Designing a minibinder against 2,4-dihydroxyhept-2-ene-1,7-dioic acid aldolase

An arginine projects from a helix at the edge of this site, offering a positive charge beside a largely hydrophobic stretch of surface. It belongs to the target, a protein from Alteromonadales annotated as 2,4-dihydroxyhept-2-ene-1,7-dioic acid aldolase, of which the sequence here may be one domain. The binder has 63 residues and three helices. All structures and effects on binding are computed, not measured, and may be mistaken.

Target sequence: MKGMVFTEFMDMVEEVFSADILEDIIEKSELPNNGAYTAVGTYSHEEIVTMTANLSQIVDIPVATLLEIFGKHLFARFSERYPAFFADVSEPFEFLKNIDNYIHVEVRKLYPDAELPRFYHQQKSATELTMYYLSSRHFEDLAVGLIMGCLAHFKVTGEVCKTEGKYQGEEAIEITIKLF

Starting binder: NLTEEEEIEIKKKLVESYRKRIKENGGDENDEDALDKLFDFFMLLSFFYGDEIVDKVFDALLQ

Predicted complex (target, then binder):
């Protein structure tokens, strides 16, 4: 995991909670580098999992809610940095079904010969979308948080549930989004 | 474990390579937010596609 994920998480904790709480989670997590992350470095994802769990204990907020807070924080920043992704998009399912296309366009600018996996999705109704997450399980909780951030951005409410399943015979996390 | 000098050099290479590729694709190479946009994009890429894709794009920019 690139260090920019860790520096952004720590910046969110300082902004949303406090510098004292950030110091407390660093100390309690017993990190190999004492929280000295650099954005371009590579670190174990277990270090952010440990920090999130310790934050949950210190602030008495469930991990799932903290991931939602983090996802909302990140998604707000994405909407400011990449306004073109949101041009002519008025609801969250249109955005989520097209996120693949937005990311592929930007990756090809940086790495023209890139072969990217596609997100698979199935929209069952106007209020129900399933996404199939085939990557590492380490990111499914963060992906749920980003999806919750997406719903908040479009000012809609819903529930996001993840279950283990398969897509075309391969192991997948099924993320089901139901709008209220 | 990167030194401060190594970190600065990597960031310089990333920005130079990013601006070159953006220019080649008709974008604004003088975007003052170039590094921040690149890092925000890597985070989006990491969360939806995983770290392996980020590592590939990162290494491609450093070549």
């Amino acid at each position: 995991m690139k260090g920019m994920v860790f520096t952004e998480f720590m910046d969110m904790v300082e902004e949303v909670f406090s510098a004292d709480i950030l110091e407390d989670i660093i100390e309690k997590s017993e990190l190999p580098n004492n929280g000295a992350y650099t954005a371009v470095g590579t670190y174990s994802h277990e270090e952010i999992v440990t920090m999130t769990a310790n934050l949950s204990q210190i602030v008495d907020i469930p991990v799932a809610t903290l991931l939602e807070i983090f996802g909302k924080h990140l998604f707000a920043r994405f909407s400011e940095r990449y306004p073109a992704f949101f041009a002519d998009v008025s609801e969250p399912f249109e955005f989520l079904k097209n996120i693949d296309n937005y990311i592929h366009v930007e990756v090809r600018k940086l790495y023209p010969d890139a072969e990217l996996p596609r997100f698979y999705h199935q929209q069952k109704s106007a209020t129900e979308l399933t996404m199939y997450y085939l990557s590492s399980r380490h990111f499914e909780d963060l992906a749920v948080g980003l999806i919750m951030g997406c719903l908040a951005h479009f000012k809609v409410t819903g529930e996001v549930c993840k279950t283990e399943g398969k897509y075309q015979g391969e192991e997948a996390i099924e993320i089901t989004i139901k709008l209220f | 474990n990167l030194t401060e000098e190594e970190e600065i050099e990597i960031k310089k290479k990333l920005v130079e390579s990013y601006r070159k590729r953006i220019k080649e694709n008709g974008g604004d190479e003088n975007d003052e937010d170039a590094l921040d946009k690149l890092f925000d994009f890597f985070m989006l890429l990491s969360f939806f596609y995983g770290d392996e894709i980020v590592d590939k794009v990162f290494d491609a920019l450093l070549q």

The arginine is the target's R81, and it pairs with aspartates in and just before the binder's second helix. That helix lies along the target's M4, V5, L74, F78 and I103, while the first and third helices reach the target's V40 and L110. Each variant is compared with the template, meaning the best design so far, which is initially the starting binder.

The mutation D55E is predicted to be tolerated, with no real gain or loss. In the binder's third helix, D55 forms a salt bridge with the target's K2, whereas the longer glutamate only grazes M1 and K2. The charge is preserved, and the exact geometry of this pair seems to matter little. The template keeps D55.

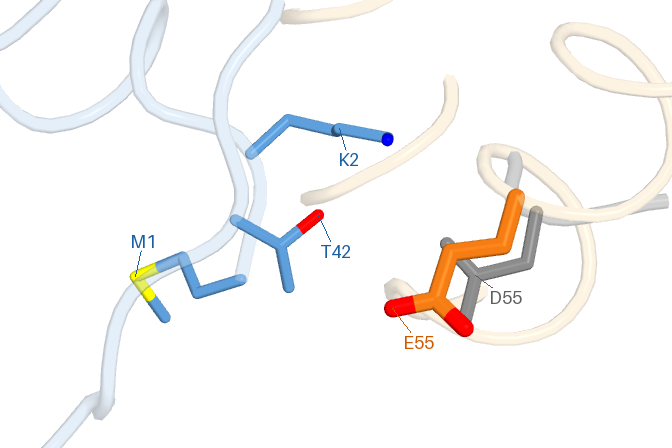
D55E near the target's M1, K2 and T42, with the old side chain in gray, the new one in orange and target residues in blue. Here and below, any dashes link polar atoms that lie close in one sampled model; a bond that most other predictions lack is treated as absent in the text.

K56F is expected to hurt badly. The lysine, also in the third helix, only brushes the target's Y111, and with phenylalanine the binder cannot be placed reliably. Such a light contact does not explain the effect, though exchanging a flexible, charged side chain for a greasy ring may disturb the binder's surface. K56 stays.

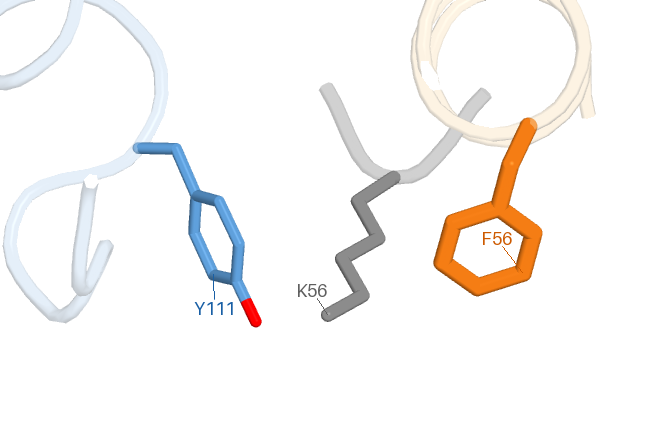
K56F beside the target's Y111, with the variant laid onto the template's pose.

Together, D33Q and D51F are predicted to be very damaging. The binder's loop residue D33 makes a salt bridge with the target's R81, while D51 in the third helix hydrogen-bonds to the backbone of the target's M1 and lies against M1 and F139. Glutamine lacks the charge and phenylalanine cannot make that hydrogen bond. Either could explain why no dependable pose emerges, and both are dropped.

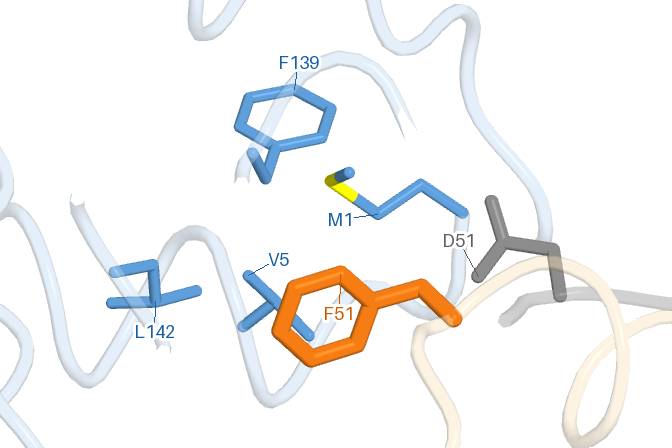
D51F with the target's M1, V5, F139 and L142.

A variant with F41M and F58H is expected to hurt severely. The second helix sets F41 among the target's Y82, I103, E106, V107 and L110, and the third rests F58 on the target's K2 and V40. Methionine gives up a rigid, flat ring, and histidine is smaller and more polar. The binding mode becomes uncertain, perhaps through lost hydrophobic packing at either place, so both phenylalanines remain.

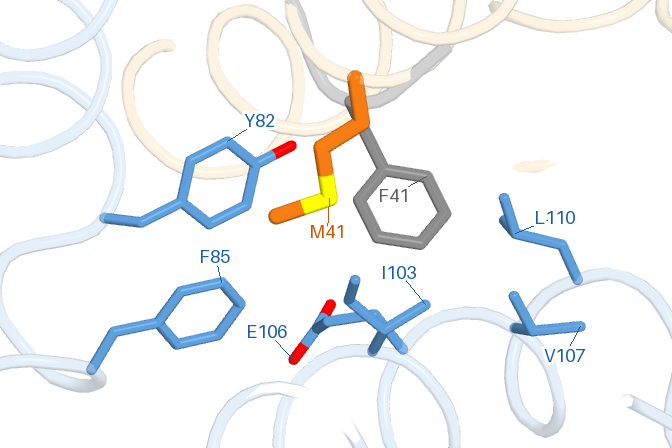
F41M laid onto the template's pose, among the target's Y82, I103, E106, V107 and L110.

E7Y with I22T is predicted to be damaging. From the first helix, E7 hydrogen-bonds to the target's T38 and lies against T38 and V40, but tyrosine finds no stable partner. Position 22 has no consistent target contact before or after. The binder shifts: its K37 and D40 make new contacts with the target's Y82, while its L2, I10 and K11 leave the target's V40. Release of that loop is a plausible cost, and the template is unchanged.

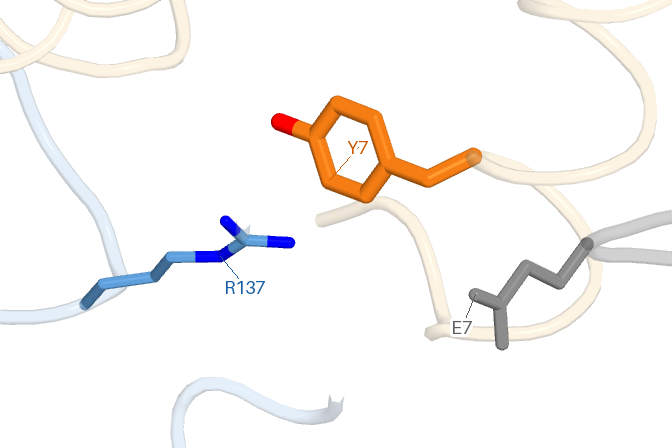
E7Y with the target's R137, the old binder laid onto the new pose.

Combining E7H and N25R is expected to hurt a great deal. Histidine replaces the glutamate that bonds to the target's T38, and arginine replaces a first-helix asparagine lying against the target's K109. The resulting complex is too uncertain to read. A ring may fit poorly at position 7, or the arginine may repel K109. Neither mutation is kept.

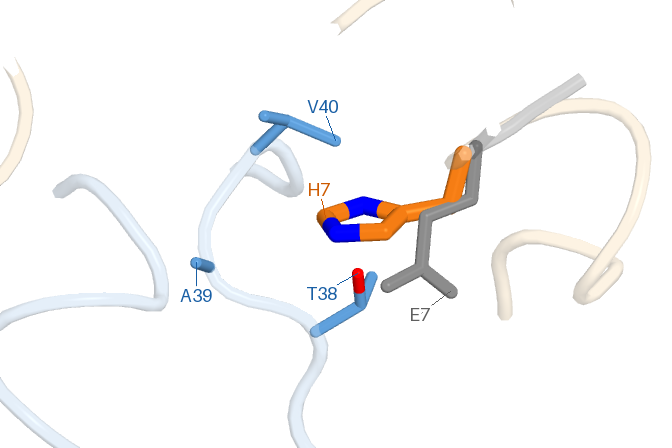
E7H laid onto the template's pose, near the target's T38, A39 and V40.

L2P and E7D together are predicted to be advantageous. Near the binder's N-terminus, proline keeps leucine's contact with the target's V40 and adds G41. The shorter aspartate still touches the target's T38, but now hydrogen-bonds to the backbone of A39 and V40 instead. The binder's N1 also engages the target's G41 and T42, although its K11 leaves V40 and its F48 leaves I103. A stiffer terminus and a carboxylate suited to backbone amides may both contribute. This variant becomes the template.

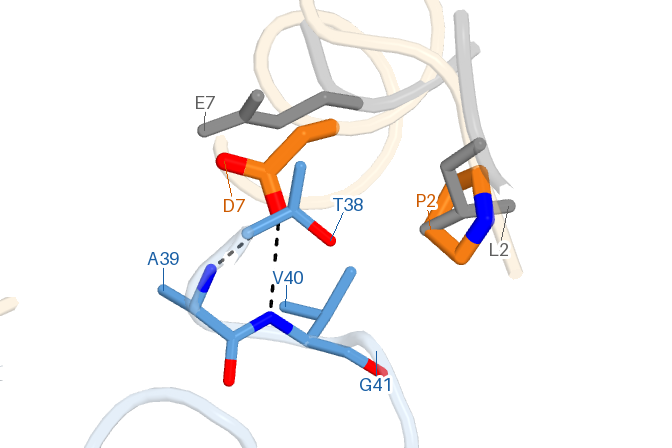
E7D and L2P against the target's T38, A39, V40 and G41.

N1S with the reversal D7E is predicted to make little difference. The binder's N1 lies along the target's G41, T42 and Y43 and bonds to the T42 backbone, whereas serine touches and hydrogen-bonds to Y43. Glutamate trades the backbone bonds for its earlier bond to the target's T38. This loop apparently accepts more than one polar arrangement, so aspartate may not be essential to the previous gain. The template retains N1 and D7.

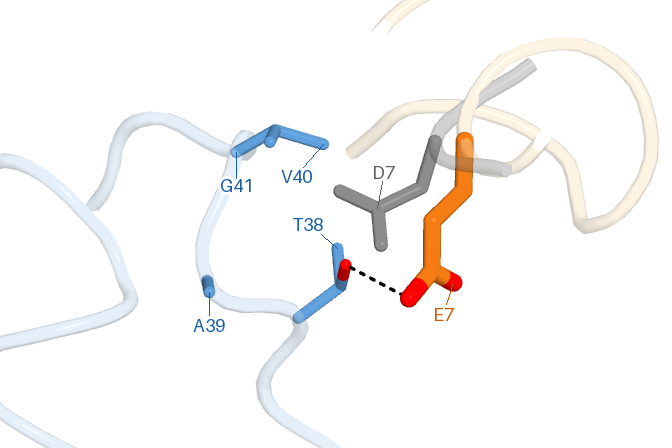
D7E beside the target's T38, A39, V40 and G41.

The pair F41Y and L61F is expected to be highly damaging. Tyrosine adds a hydroxyl to the ring that sits among the target's Y82, I103 and V107, and phenylalanine enlarges a third-helix residue resting on the target's L110. No credible pose results. Burying a polar group or crowding L110 could be responsible, and both mutations are discarded.

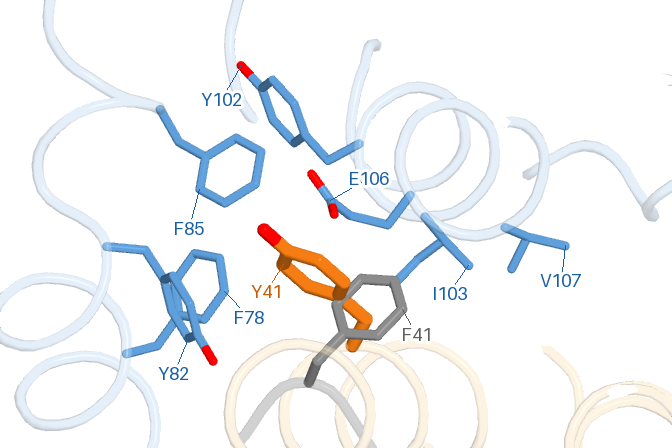
F41Y surrounded by the target's F78, Y82, I103, E106 and V107.

F42K and F58L, made together, are predicted to hurt greatly. The binder's F42, in the second helix, covers the target's M4, and its F58 touches the target's K2 and V40. Lysine brings charge to a hydrophobic contact and leucine offers less surface than a ring, either of which might account for the lack of a reliable pose. The template stands.

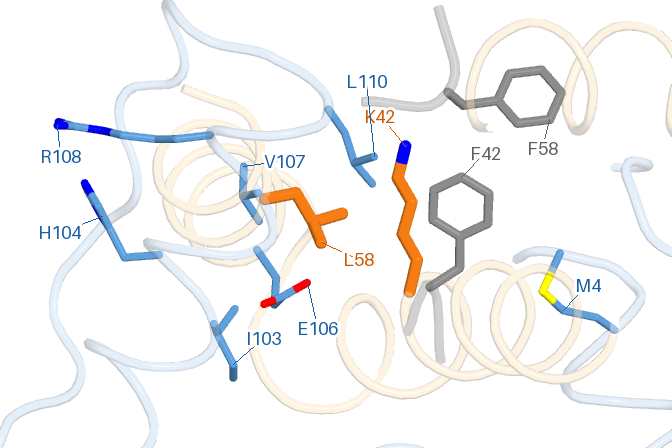
F58L and F42K laid onto the template's pose, with target residues including M4, I103, V107 and L110.

E52K is predicted to be tolerated, performing about as well as the template. Neither side chain at this third-helix position holds a lasting contact with the target, which probably explains why even a charge reversal goes unnoticed. E52 is retained.

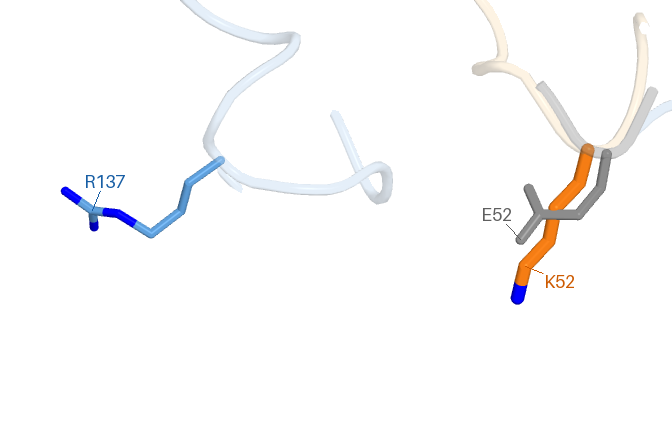
E52K and the target's R137.

G50L is expected to hurt heavily. The glycine sits in the turn between the binder's second and third helices and only skims the target's R137, yet leucine leaves the binder without a well-defined placement. Glycine allows backbone angles that other residues resist, so the turn may be strained, or there may be no room for a side chain. G50 stays.

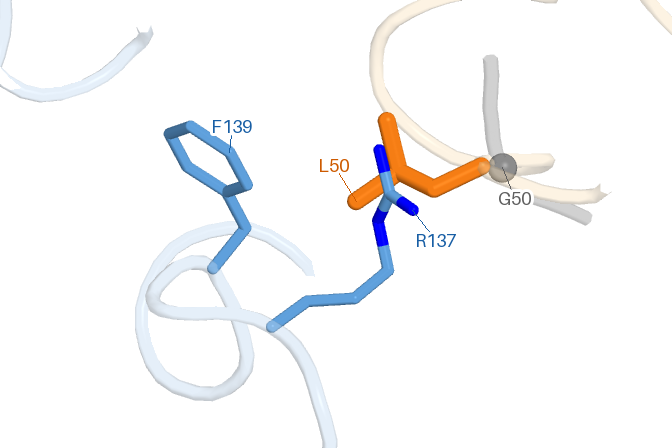
G50L laid onto the template's pose, near the target's R137 and F139.

For Y18F with K56Y, the predicted damage is large. Y18 in the first helix rests on the target's L110 and loses only its hydroxyl, while K56, now lying against the target's Y111, again becomes aromatic. The pose cannot be trusted. Since K56F alone has a similar effect, position 56 is the likelier cause, although Y18F is not tested separately. Neither is carried forward.

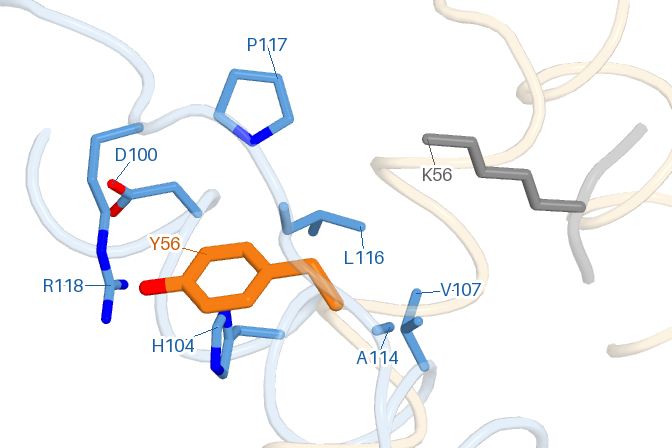
K56Y laid onto the template's pose, with target residues including H104, V107, L116 and P117.

I22M with M43I is expected to help. In the first helix, I22 scarcely reaches the target's K109 and L110, whereas the longer methionine settles against K109. In the second, isoleucine keeps methionine's contacts with the target's M4, V5, E8 and L74. The binder's K37 gains packing on Y82 and its F47 on M1, though its L44 leaves I103, its F47 leaves L146 and its D40 nears the like-charged E8. The gain may come from better reach at 22, a more rigid filler at 43, or both. Both mutations enter the template.

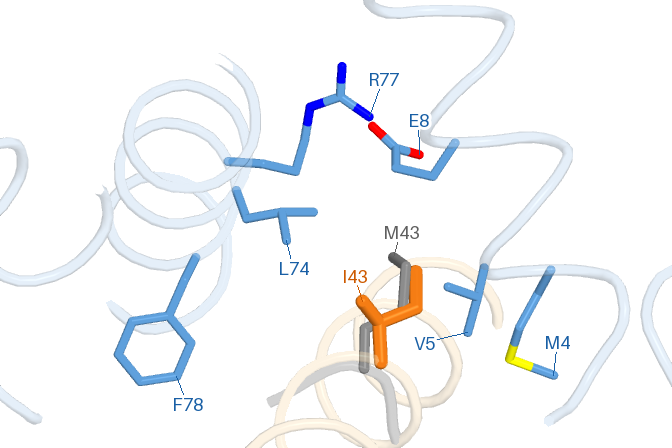
M43I among the target's M4, V5, E8, L74, R77 and F78.

N1Y and F47I are jointly predicted to be damaging. At the binder's tip, tyrosine touches the target's N33 and Y43 but gives up G41 and the bond to the T42 backbone. In the second helix, F47 spans the target's M1, V5, F70, L74, F139 and L142, whereas isoleucine touches L142, A143 and L146, keeping the backbone hydrogen bond to Y133. An underfilled pocket is a reasonable explanation, though N1Y may share the blame. A new bond from the binder's Y49 to the target's D100 does not make up the loss, and the template is kept.

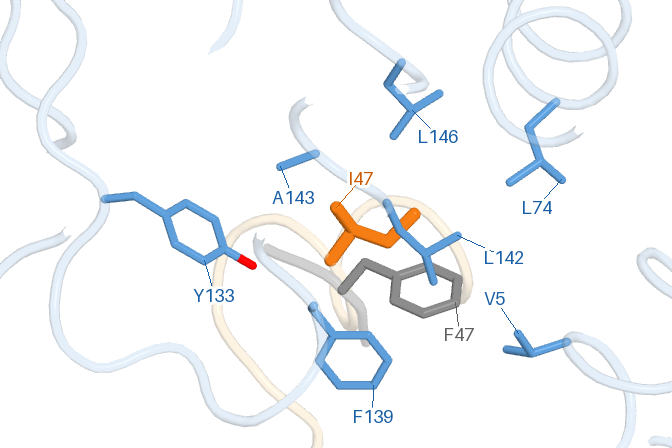
F47I with the target's V5, L74, Y133, F139, L142, A143 and L146.

E4N with I43A is expected to hurt. Position 4, in the first helix, hardly meets the target's T38 in either form. Alanine at 43 retains only the target's E8, losing M4, V5 and L74, and the binder's F47 loses its hold on M1 and Y133 while its Y49 leaves L116. A cavity at 43 is the likelier cause, given that methionine and isoleucine both fill this space. E4 and I43 remain.

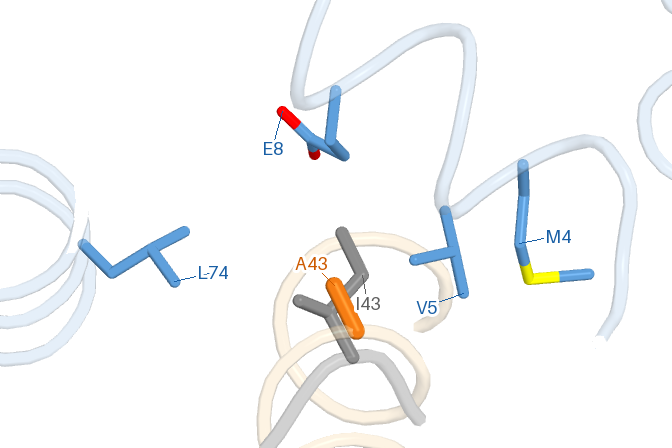
I43A facing the target's M4, V5, E8 and L74.

On its own, D36K is predicted to be strongly damaging. Early in the second helix, D36 lies against the target's R81 and forms a salt bridge with it. With lysine there is no convincing pose, most likely because attraction turns into repulsion beside the target's R81 and R77. The aspartate is kept.

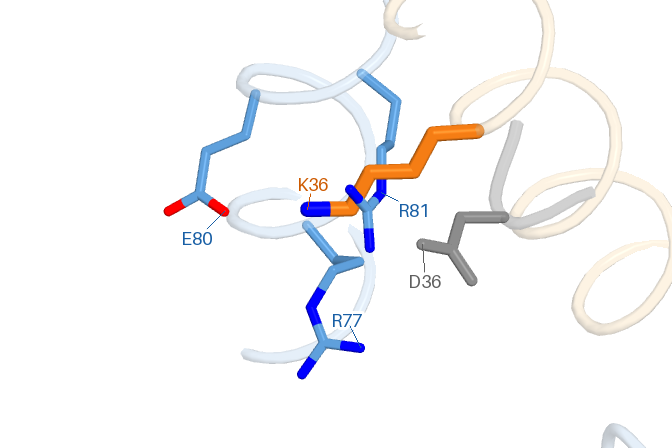
D36K laid onto the template's pose, near the target's R77, E80 and R81.

F48T is predicted to be advantageous. Near the end of the second helix, F48 touches the target's F119 and L146, and its backbone hydrogen-bonds to R137. Threonine keeps F119 and the backbone bond but loses L146, and the binder's V54 parts from the target's K2. These losses do not explain the gain, though the smaller side chain may relieve crowding. T48 joins the template.

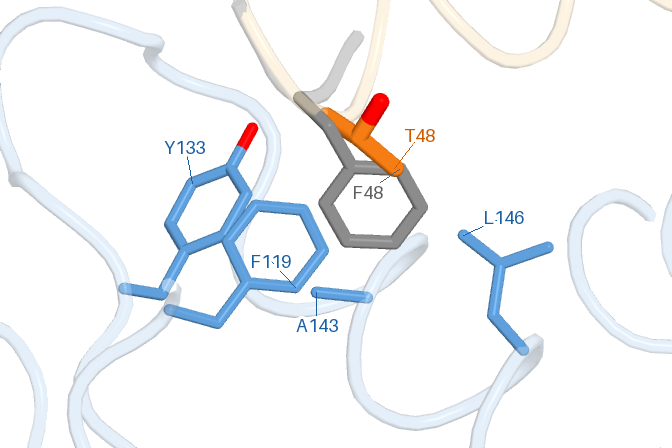
F48T with the target's F119, Y133, A143 and L146.

This last variant is the best overall, carrying L2P, E7D, I22M, M43I and F48T. It is predicted to be far better than the starting binder, and its interface is modelled with confidence.

Final binder: NPTEEEDIEIKKKLVESYRKRMKENGGDENDEDALDKLFDFFILLSFTYGDEIVDKVFDALLQ

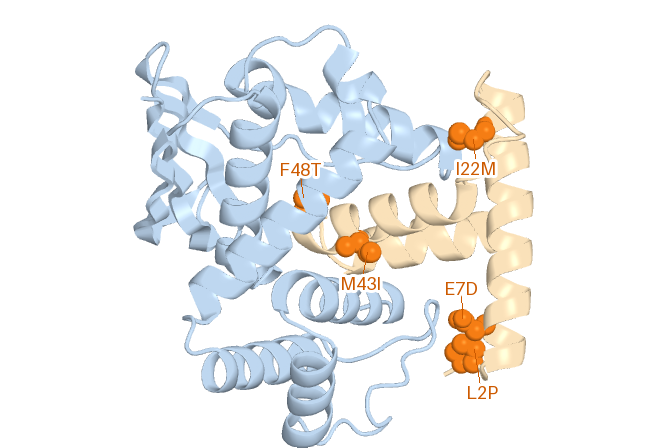
The final complex, with the target in pale blue, the binder in pale orange and side chains that differ from the start as orange spheres.

The predictions favor a binder whose second helix supplies hydrophobic side chains of the right size: phenylalanine at 41 against the target's Y82, I103 and V107, isoleucine at 43 against M4, V5 and L74, and phenylalanine at 47 reaching F70 and L142. The binder's F42 and F58 also appear worth keeping, although the evidence for all these positions comes from paired mutations. At 48, threonine is preferred to a large ring.

Around that core, the predictions favor acids at binder positions 33, 36 and 40 facing the target's R81 and R77, with the clearest evidence at 36, and aspartate at 51 for the target's M1 backbone. The target's T38 to Y43 loop is well served by proline at binder position 2 and an acid at 7, and its K109 by methionine at 22. Positions 52 and 55 accept the changes tried. The changes to avoid are a positive charge at 36, a bulky residue in place of G50, an aromatic ring at 56 and, less certainly, a ring at 7 or small side chains at 43 and 47.